Biochemist: One residue stands out at this site: a target glutamate at the edge of a largely greasy helical surface, within reach of a tyrosine, an arginine and a lysine on the binder. The target is a CZB domain-containing protein from Campylobacterales, and the binder is a 92-residue minibinder. Here are the two chains.
Target sequence: MSLAKLDHIIWKVNTYLSVIEGKEVFNFVDYHNCRLGKWYYEGDGKRGFSKVLSYKDLETPHSDVHNATKLIFDVLKSSPEDIKEIEKHLIAMEESSKKVFEVLDKILQEKDETLN
Starting binder sequence: MIKIYVALFLPGEEEPLLVLVEYKGKLRYYARGKWKVIKEKYEKLMKKFLEKQAEVLRELAENGKIILDKVFESEEYNENLKKLIEELIKNQ

Modelled complex:
């Protein structure tokens, strides 16, 4: 669980770096193929947590984080001087990121309650 | 005088993902092998968002939620950070 939160923050930091450098500094992957997505669809997350009530709630905010980065990359290519548009997508990314953290915390809490 | 806002080192890596500082009135970052000045148009935006990430990571490490070798080191740290800061000061 802690590695999922770290990987999520690394994704965001790389998005910020792309903004200040004015170009993509890391390869975009869709939300199924990042480490968290693989954990969720193919890995230990599915096996260990798929029956937890809040588990299904992770998908949408997780995909929204990735989509915000994709939109930022589009702005950097087409209209890099549009700081307001970049900021708009960064705000959306952070709002979705907050939900990812909240859902991950709920999943962990619900798992602990199930084990009682 | 130098202010270090972010010093993010991934576990097991000697190169940082990001160092963010203020030095001689400019916001500067080290990433991908180079020091650069953040363009004025991005200064407020990036300082706000990057400081928030460092706070989140520091809180997670202090509460035992994650273990990062060097992410939450404060103003003085590991030998690698010290070398990078000395290089910045020497070249400015």
């Amino acid at each position: 669980m802690s590695l999922a939160k770290l990987d999520h923050i690394i994704w965001k930091v790389n998005t910020y770096l792309s903004v200040i450098e004015g170009k993509e500094v890391f390869n975009f992957v869709d939300y199924h193929n990042c480490r968290l997505g693989k954990w969720y669809y193919e890995g230990d997350g599915k096996r260990g947590f798929s029956k937890v009530l809040s588990y299904k709630d992770l998908e949408t905010p997780h995909s929204d984080v990735h989509n915000a980065t994709k939109l930022i990359f589009d702005v950097l290519k087409s209209s890099p001087e549009d700081i307001k548009e970049i900021e708009k997508h960064l705000i959306a990314m952070e709002e979705s990121s907050k939900k990812v953290f909240e859902v991950l915390d709920k999943i962990l809490q619900e798992k602990d309650e199930t084990l009682n | 005088m130098i202010k270090i806002y972010v010093a993010l080192f991934l576990p097991g890596e000697e190169e940082p993902l990001l160092v963010l500082v203020e030095y001689k009135g400019k916001l500067r970052y080290y990433a991908r092998g180079k020091w650069k000045v953040i363009k004025e148009k991005y200064e407020k935006l990036m300082k706000k968002f990057l400081e928030k990430q460092a706070e989140v990571l520091r809180e997670l490490a202090e509460n035992g939620k994650i273990i990062l070798d060097k992410v939450f080191e404060s103003e003085e740290y590991n030998e690698n950070l010290k070398k990078l800061i000395e290089e910045l000061i020497k070249n400015q």

Structural biologist: That glutamate is E21. The binder's Y29, R32 and K36 gather around it, while its first helix lies along target residues such as Y16, I20, L90 and F101. Structures and effects alike are computed by a structure prediction model that scores the interface, and no experiment has confirmed them. Each step changes the parent sequence, the best design so far, and only a swap that improves on it is carried forward.

Biochemist: Start in helix 1, with M46Q and V56Y together. Does the pair weaken binding?

Structural biologist: Yes, it is predicted to. M46 packs against the target's Y16 and I20; Q46 keeps only I20. V56 rests on F101, whereas Y56 makes just marginal contact around K12, K98 and F101. Nearby, the binder's K41 loses I83 and Y42 loses I20. A polar glutamine probably suits this greasy patch less well than methionine, but the step can't say which swap does the harm. The parent sequence stays as it was.

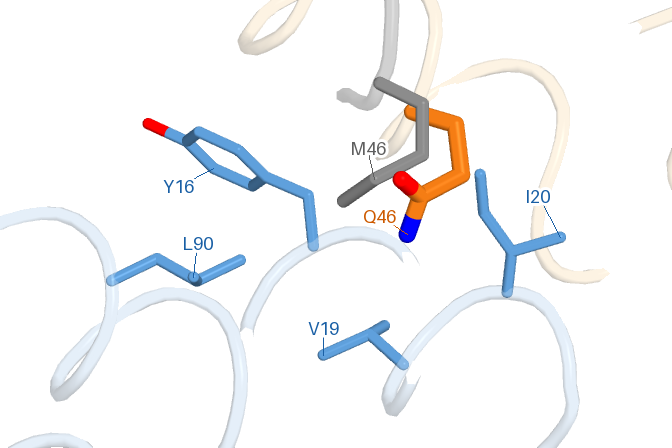
Close-up of M46Q with target residues Y16, V19, I20 and L90; the old side chain is gray, the new one orange and the target's residues blue. Each close-up shows one of several predicted models, with close polar atoms joined by dashes; the text goes by what most predictions agree on, which may be fewer bonds.

Biochemist: Next, L18N on strand 2. Does this variant bind the target more tightly than the parent sequence does?

Structural biologist: No, just as tightly, by the prediction. L18 packs on the target's V13, and so does N18. Around it, contacts trade places: the binder's R32 swaps V25 for L17, K41 swaps I83 for E81, K36 now packs on E21, and L10 loses I10. Since the V13 contact survives, the polar side chain may simply cost little here. The swap isn't carried forward.

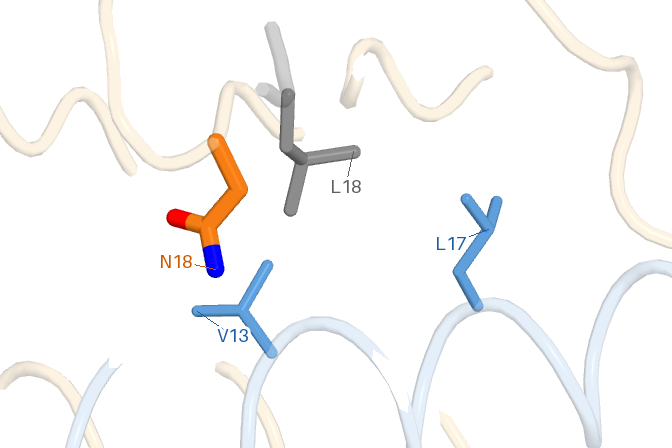
Close-up of L18N with target residues V13 and L17.

Biochemist: Now strand 3, beside that glutamate: Y29E. Does it weaken the interaction between the binder and the target?

Structural biologist: Yes, and the predicted loss is large. Y29 packs on the target's L17, I20 and E21. With E29, the model can't settle on a reliable placement at all. The likely reason is charge: the swap sets a second negative group near E21 and gives up an aromatic ring that covers L17 and I20. The parent sequence keeps its tyrosine.

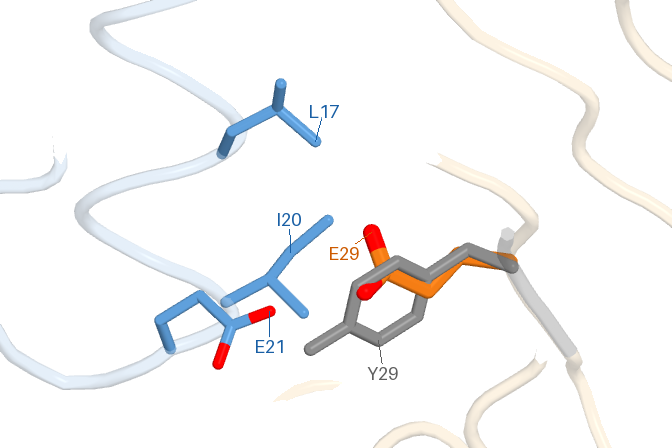
Close-up of Y29E with target residues L17, I20 and E21.

Biochemist: Back to helix 1 for L50S. Up, down, or flat: predicted binding after the swap?

Structural biologist: Flat. L50 has no lasting contact with the target, and neither does S50. With no contact to lose, trading a greasy side chain for a small polar one plausibly matters little to the interface. That says nothing about whether the binder folds as well. The parent sequence is unchanged.

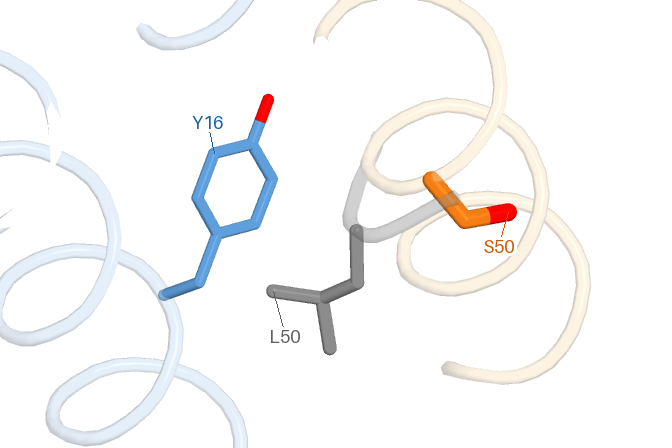
Close-up of L50S with target residue Y16.

Biochemist: Then I38F, in the loop before helix 1. Assuming the variant were built, would it beat the parent sequence at binding the target?

Structural biologist: Probably not; it is predicted to fall short. Both I38 and F38 pack on the target's I20. Three hydrogen bonds appear: from the side chain of K39 to the backbone of E21, from the side chain of Y42 to the backbone of P80, and from the backbone of K65 to K5. Against that, K41 loses I83, Y42 loses I20 and V56 loses F101. The greasy losses may outweigh the polar gains, though the contacts don't prove it. I38 stays.

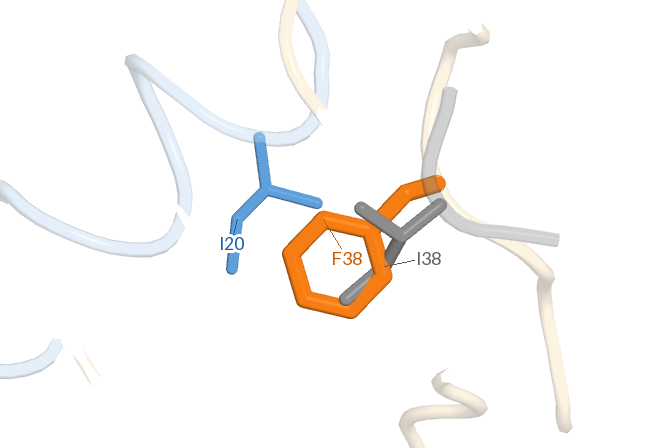
Close-up of I38F with target residue I20.

Biochemist: Further down helix 1, L60M. Does it weaken binding?

Structural biologist: No, predicted binding looks unaffected. L60 only grazes the target's K5, I9 and F101, while M60 settles onto F101. At the same time the binder's V56 gives up its own contact with F101, and K41 loses I83. One greasy side chain seems to take over from another, which would fit a level result. L60 stays in the parent sequence.

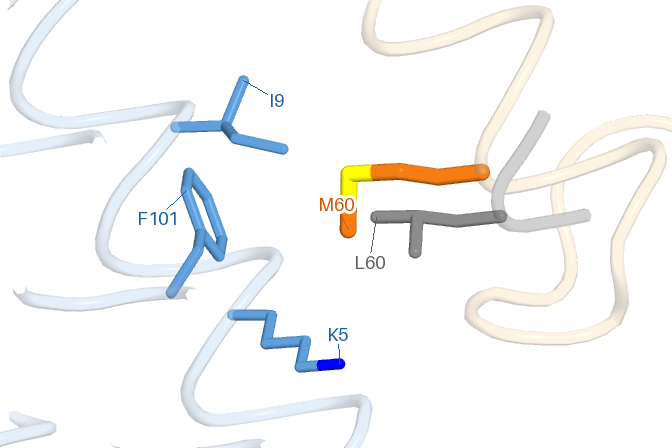
Close-up of L60M with target residues K5, I9 and F101.

Biochemist: In the loop after that helix, K65L. Does this variant bind the target more tightly than the parent sequence does?

Structural biologist: Yes, more tightly, by prediction. K65 makes only slight contact with the target's S2, but L65 packs on both S2 and L3. Elsewhere, the binder's L8 gains L6, Q53 gains I9 and V56 gains K5, while Y42 loses V19. A greasy side chain is a natural partner for L3, which probably helps. This swap is carried forward, so the parent sequence now has L65.

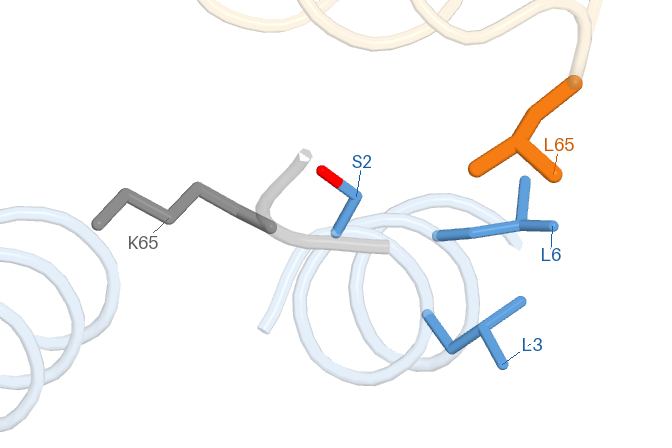
Close-up of K65L, the old binder laid onto the new pose, with target residues S2, L3 and L6.

Biochemist: Now two loop swaps at once, R32K and I38M. Do they weaken the interaction between the binder and the target?

Structural biologist: Yes, the pair is predicted to weaken it. R32 forms a salt bridge with the target's E21 and packs on V25, despite sitting near the like-charged K23. K32 keeps V25 but not the salt bridge. M38 packs on I20, which I38 only brushes, and Y42 picks up V19. The missing salt bridge is a plausible cause, yet the two swaps came together, so neither can be blamed alone. Both are dropped.

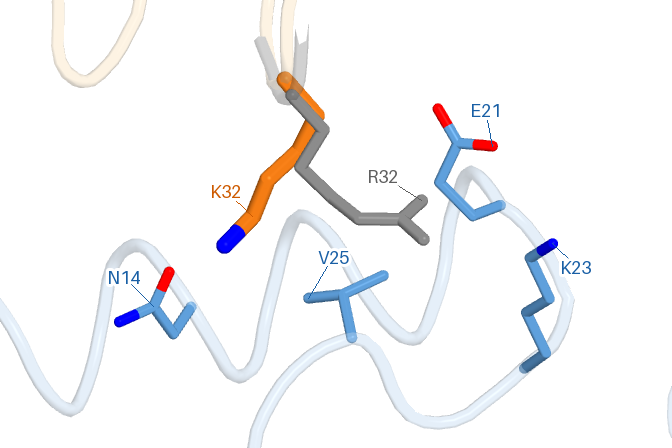
Close-up of R32K with target residues N14, E21, K23 and V25.

Biochemist: Staying in that loop, K39P. Up, down, or flat: predicted binding after it?

Structural biologist: Down. K39 has no lasting contact with the target, and P39 gains only a light touch on I20. The changes lie elsewhere: the binder's L10 moves from I10 to L6, L8 and P11 both lose L6, and K36 packs on E21. This is a reshuffle with a few losses, and it doesn't fully explain the drop. The parent sequence keeps K39.

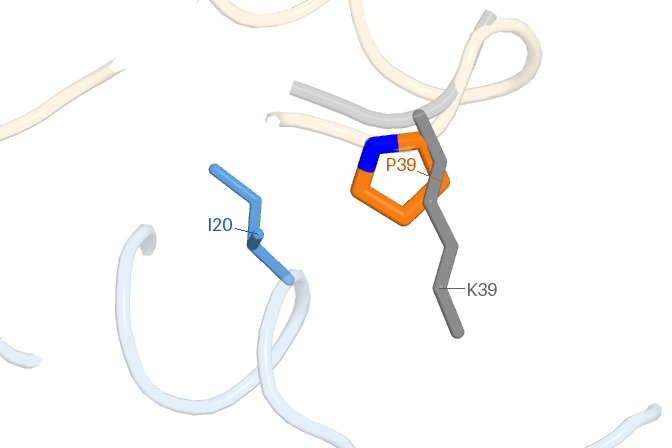
Close-up of K39P with target residue I20.

Biochemist: V56 comes up again, this time as V56I. Assuming the variant were built, would it beat the parent sequence at binding the target?

Structural biologist: Probably not; the prediction has it falling short. V56 now packs on the target's K5, I9 and F101. I56 holds I9 and F101 but loses K5, and the binder's P11 loses L6. The extra bulk brings no new contact, so valine may already be the better size here. V56 stays.

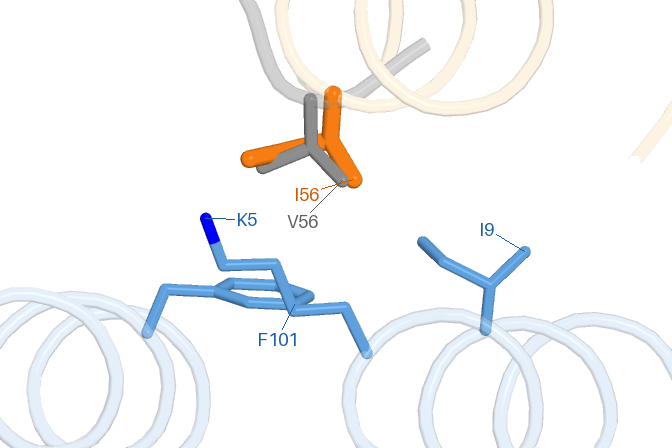
Close-up of V56I with target residues K5, I9 and F101.

Biochemist: Next a pair, Y29F on strand 3 and Q53A on helix 1. Does it weaken binding?

Structural biologist: Yes, and by a large predicted margin. Y29 packs on the target's L17 and I20 and hydrogen-bonds to E21. Q53 packs on I9 and hydrogen-bonds to K12 and E94. After the swaps, neither F29 nor A53 is placed with any confidence. Both swaps remove polar groups that were making hydrogen bonds, which probably hurts, but their shares can't be separated. The parent sequence keeps Y29 and Q53.

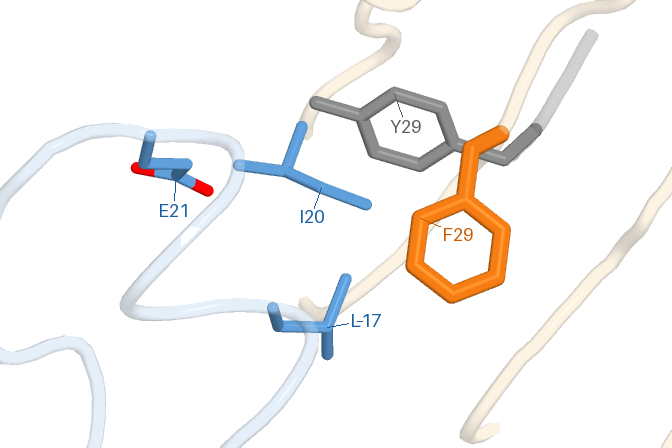
Close-up of Y29F with target residues L17, I20 and E21.

Biochemist: Another pair: A31L on strand 3 with L45F on helix 1. Does this variant bind the target more tightly than the parent sequence does?

Structural biologist: No, less tightly, by prediction. A31 and L31 both pack on the target's L17. L45 touches Y16 and L90, and F45 adds V19 and E87 to those. The binder's K44 gains a salt bridge with E87, but K41 loses its own with E81. L8 moves from L6 to V13, and the binder's L17 loses V13. On contacts alone this could have looked favorable, so they don't explain the result. Neither swap is kept.

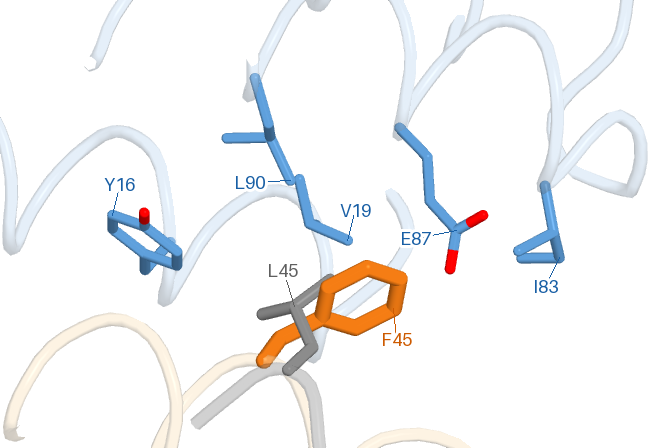
Close-up of L45F with target residues Y16, V19, I83, E87 and L90.

Biochemist: The same two regions, now with A31F and Q53N. Do they weaken the interaction between the binder and the target?

Structural biologist: No, the interaction is predicted to tighten. A31 reaches only the target's L17; F31 covers L17, E21 and V25. N53 repeats what Q53 did, packing on I9 and hydrogen-bonding to K12 and E94. The binder's L17 trades I10 for the target's N14 and L17. R32 gives up its salt bridge with E21, moves clear of K23, and hydrogen-bonds through its side chain to the backbone of V25. The larger aromatic surface of F31 may well help, but no step tests it alone. Both swaps join L65 in the parent sequence.

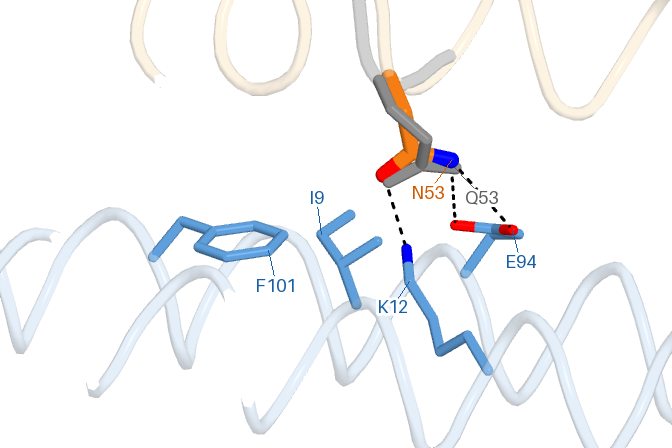
Close-up of Q53N with target residues I9, K12, E94 and F101.

Biochemist: Now the loop near the front of the binder, P11K. Up, down, or flat: predicted binding after the swap?

Structural biologist: Flat. P11 packs on the target's R35, and K11 has no lasting contact. Two positive charges would not be expected to attract, so losing R35 is no surprise. The binder's L8 gains I10, which may offset the loss. The parent sequence keeps P11.

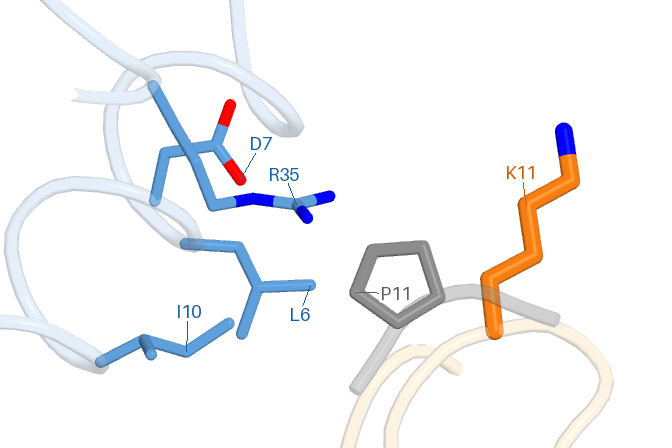
Close-up of P11K with target residues L6, D7, I10 and R35.

Biochemist: Two tryptophans next: F49W in helix 1 and L65W in the loop after it. Assuming the variant were built, would it beat the parent sequence at binding the target?

Structural biologist: Probably not; it is predicted to come out weaker. F49 and W49 both pack on the target's V13 and Y16. L65 sits on S2 and L3, while W65 shifts to L3 and L6, and the binder's L60 loses S2. Tryptophan's extra size buys little new contact, though the step can't say which swap costs more. F49 and L65 remain.

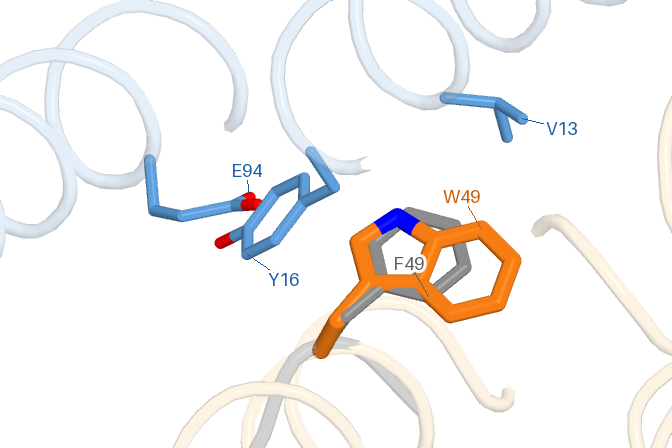
Close-up of F49W with target residues V13, Y16 and E94.

Biochemist: And Y29F again, this time with L45V on helix 1. Does the pair weaken binding?

Structural biologist: Yes, the predicted loss is large. Y29 packs on the target's L17, I20 and E21 and hydrogen-bonds to E21. F29 packs on V13 and L17, with no hydrogen bond. L45 covers I83, E87 and L90; the smaller V45 touches Y16 and E87. F31 gains V13, K36 packs on E21 and I66 gains L6, but L10 loses I10 and the binder's L17 loses V13 and N14. Losing the E21 hydrogen bond is a likely contributor, with L45V's share unknown. Neither swap is kept.

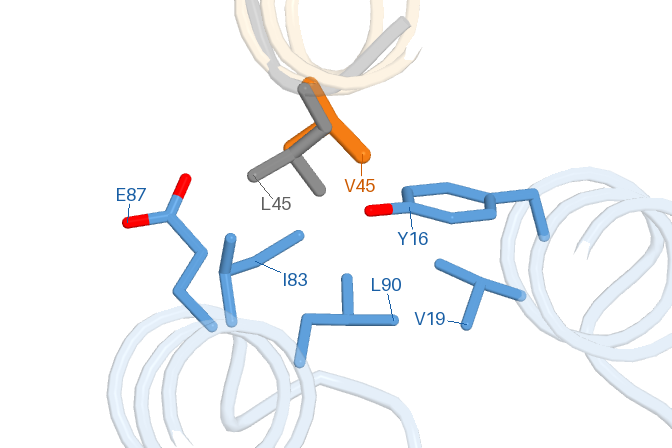
Close-up of L45V with target residues Y16, V19, I83, E87 and L90.

Biochemist: So which design stands as the overall best?

Structural biologist: The parent sequence carrying K65L, A31F and Q53N, predicted to bind far better than the starting design.
Final binder sequence: MIKIYVALFLPGEEEPLLVLVEYKGKLRYYFRGKWKVIKEKYEKLMKKFLEKNAEVLRELAENGLIILDKVFESEEYNENLKKLIEELIKNQ

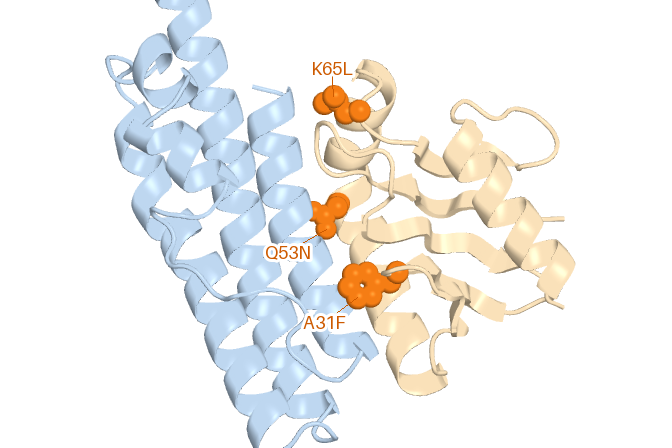
The whole final complex, target pale blue and binder pale orange, with the side chains that differ from the start as orange spheres.

Biochemist: What, then, does this target want from a binder?

Structural biologist: The predictions favor a tyrosine at 29, with its ring on the target's L17 and I20 and its hydroxyl group available to E21. Glutamate there fares far worse on its own, and phenylalanine does so in two different pairs. Keep acids away from E21; positive side chains suit it, as with K36, though K36 itself is never varied.

Along helix 1, greasy residues at 42, 45, 46 and 49 cover Y16, I20, I83 and L90. Swaps tried at 45, 46 and 49 all sit in weaker pairs, so their individual costs stay open. At 53, a side chain that can hydrogen-bond to K12 and E94 looks useful, and asparagine serves as well as glutamine for contacts. At 56, valine is favored over isoleucine.

At the edges, leucine at 65 is favored over lysine, and phenylalanine at 31 looks promising, with its credit shared with Q53N. Positions 11, 18, 50 and 60 tolerate the single swaps tried. Avoid assuming that bigger is better: I38F and V56I both lose ground, and so does the double tryptophan step.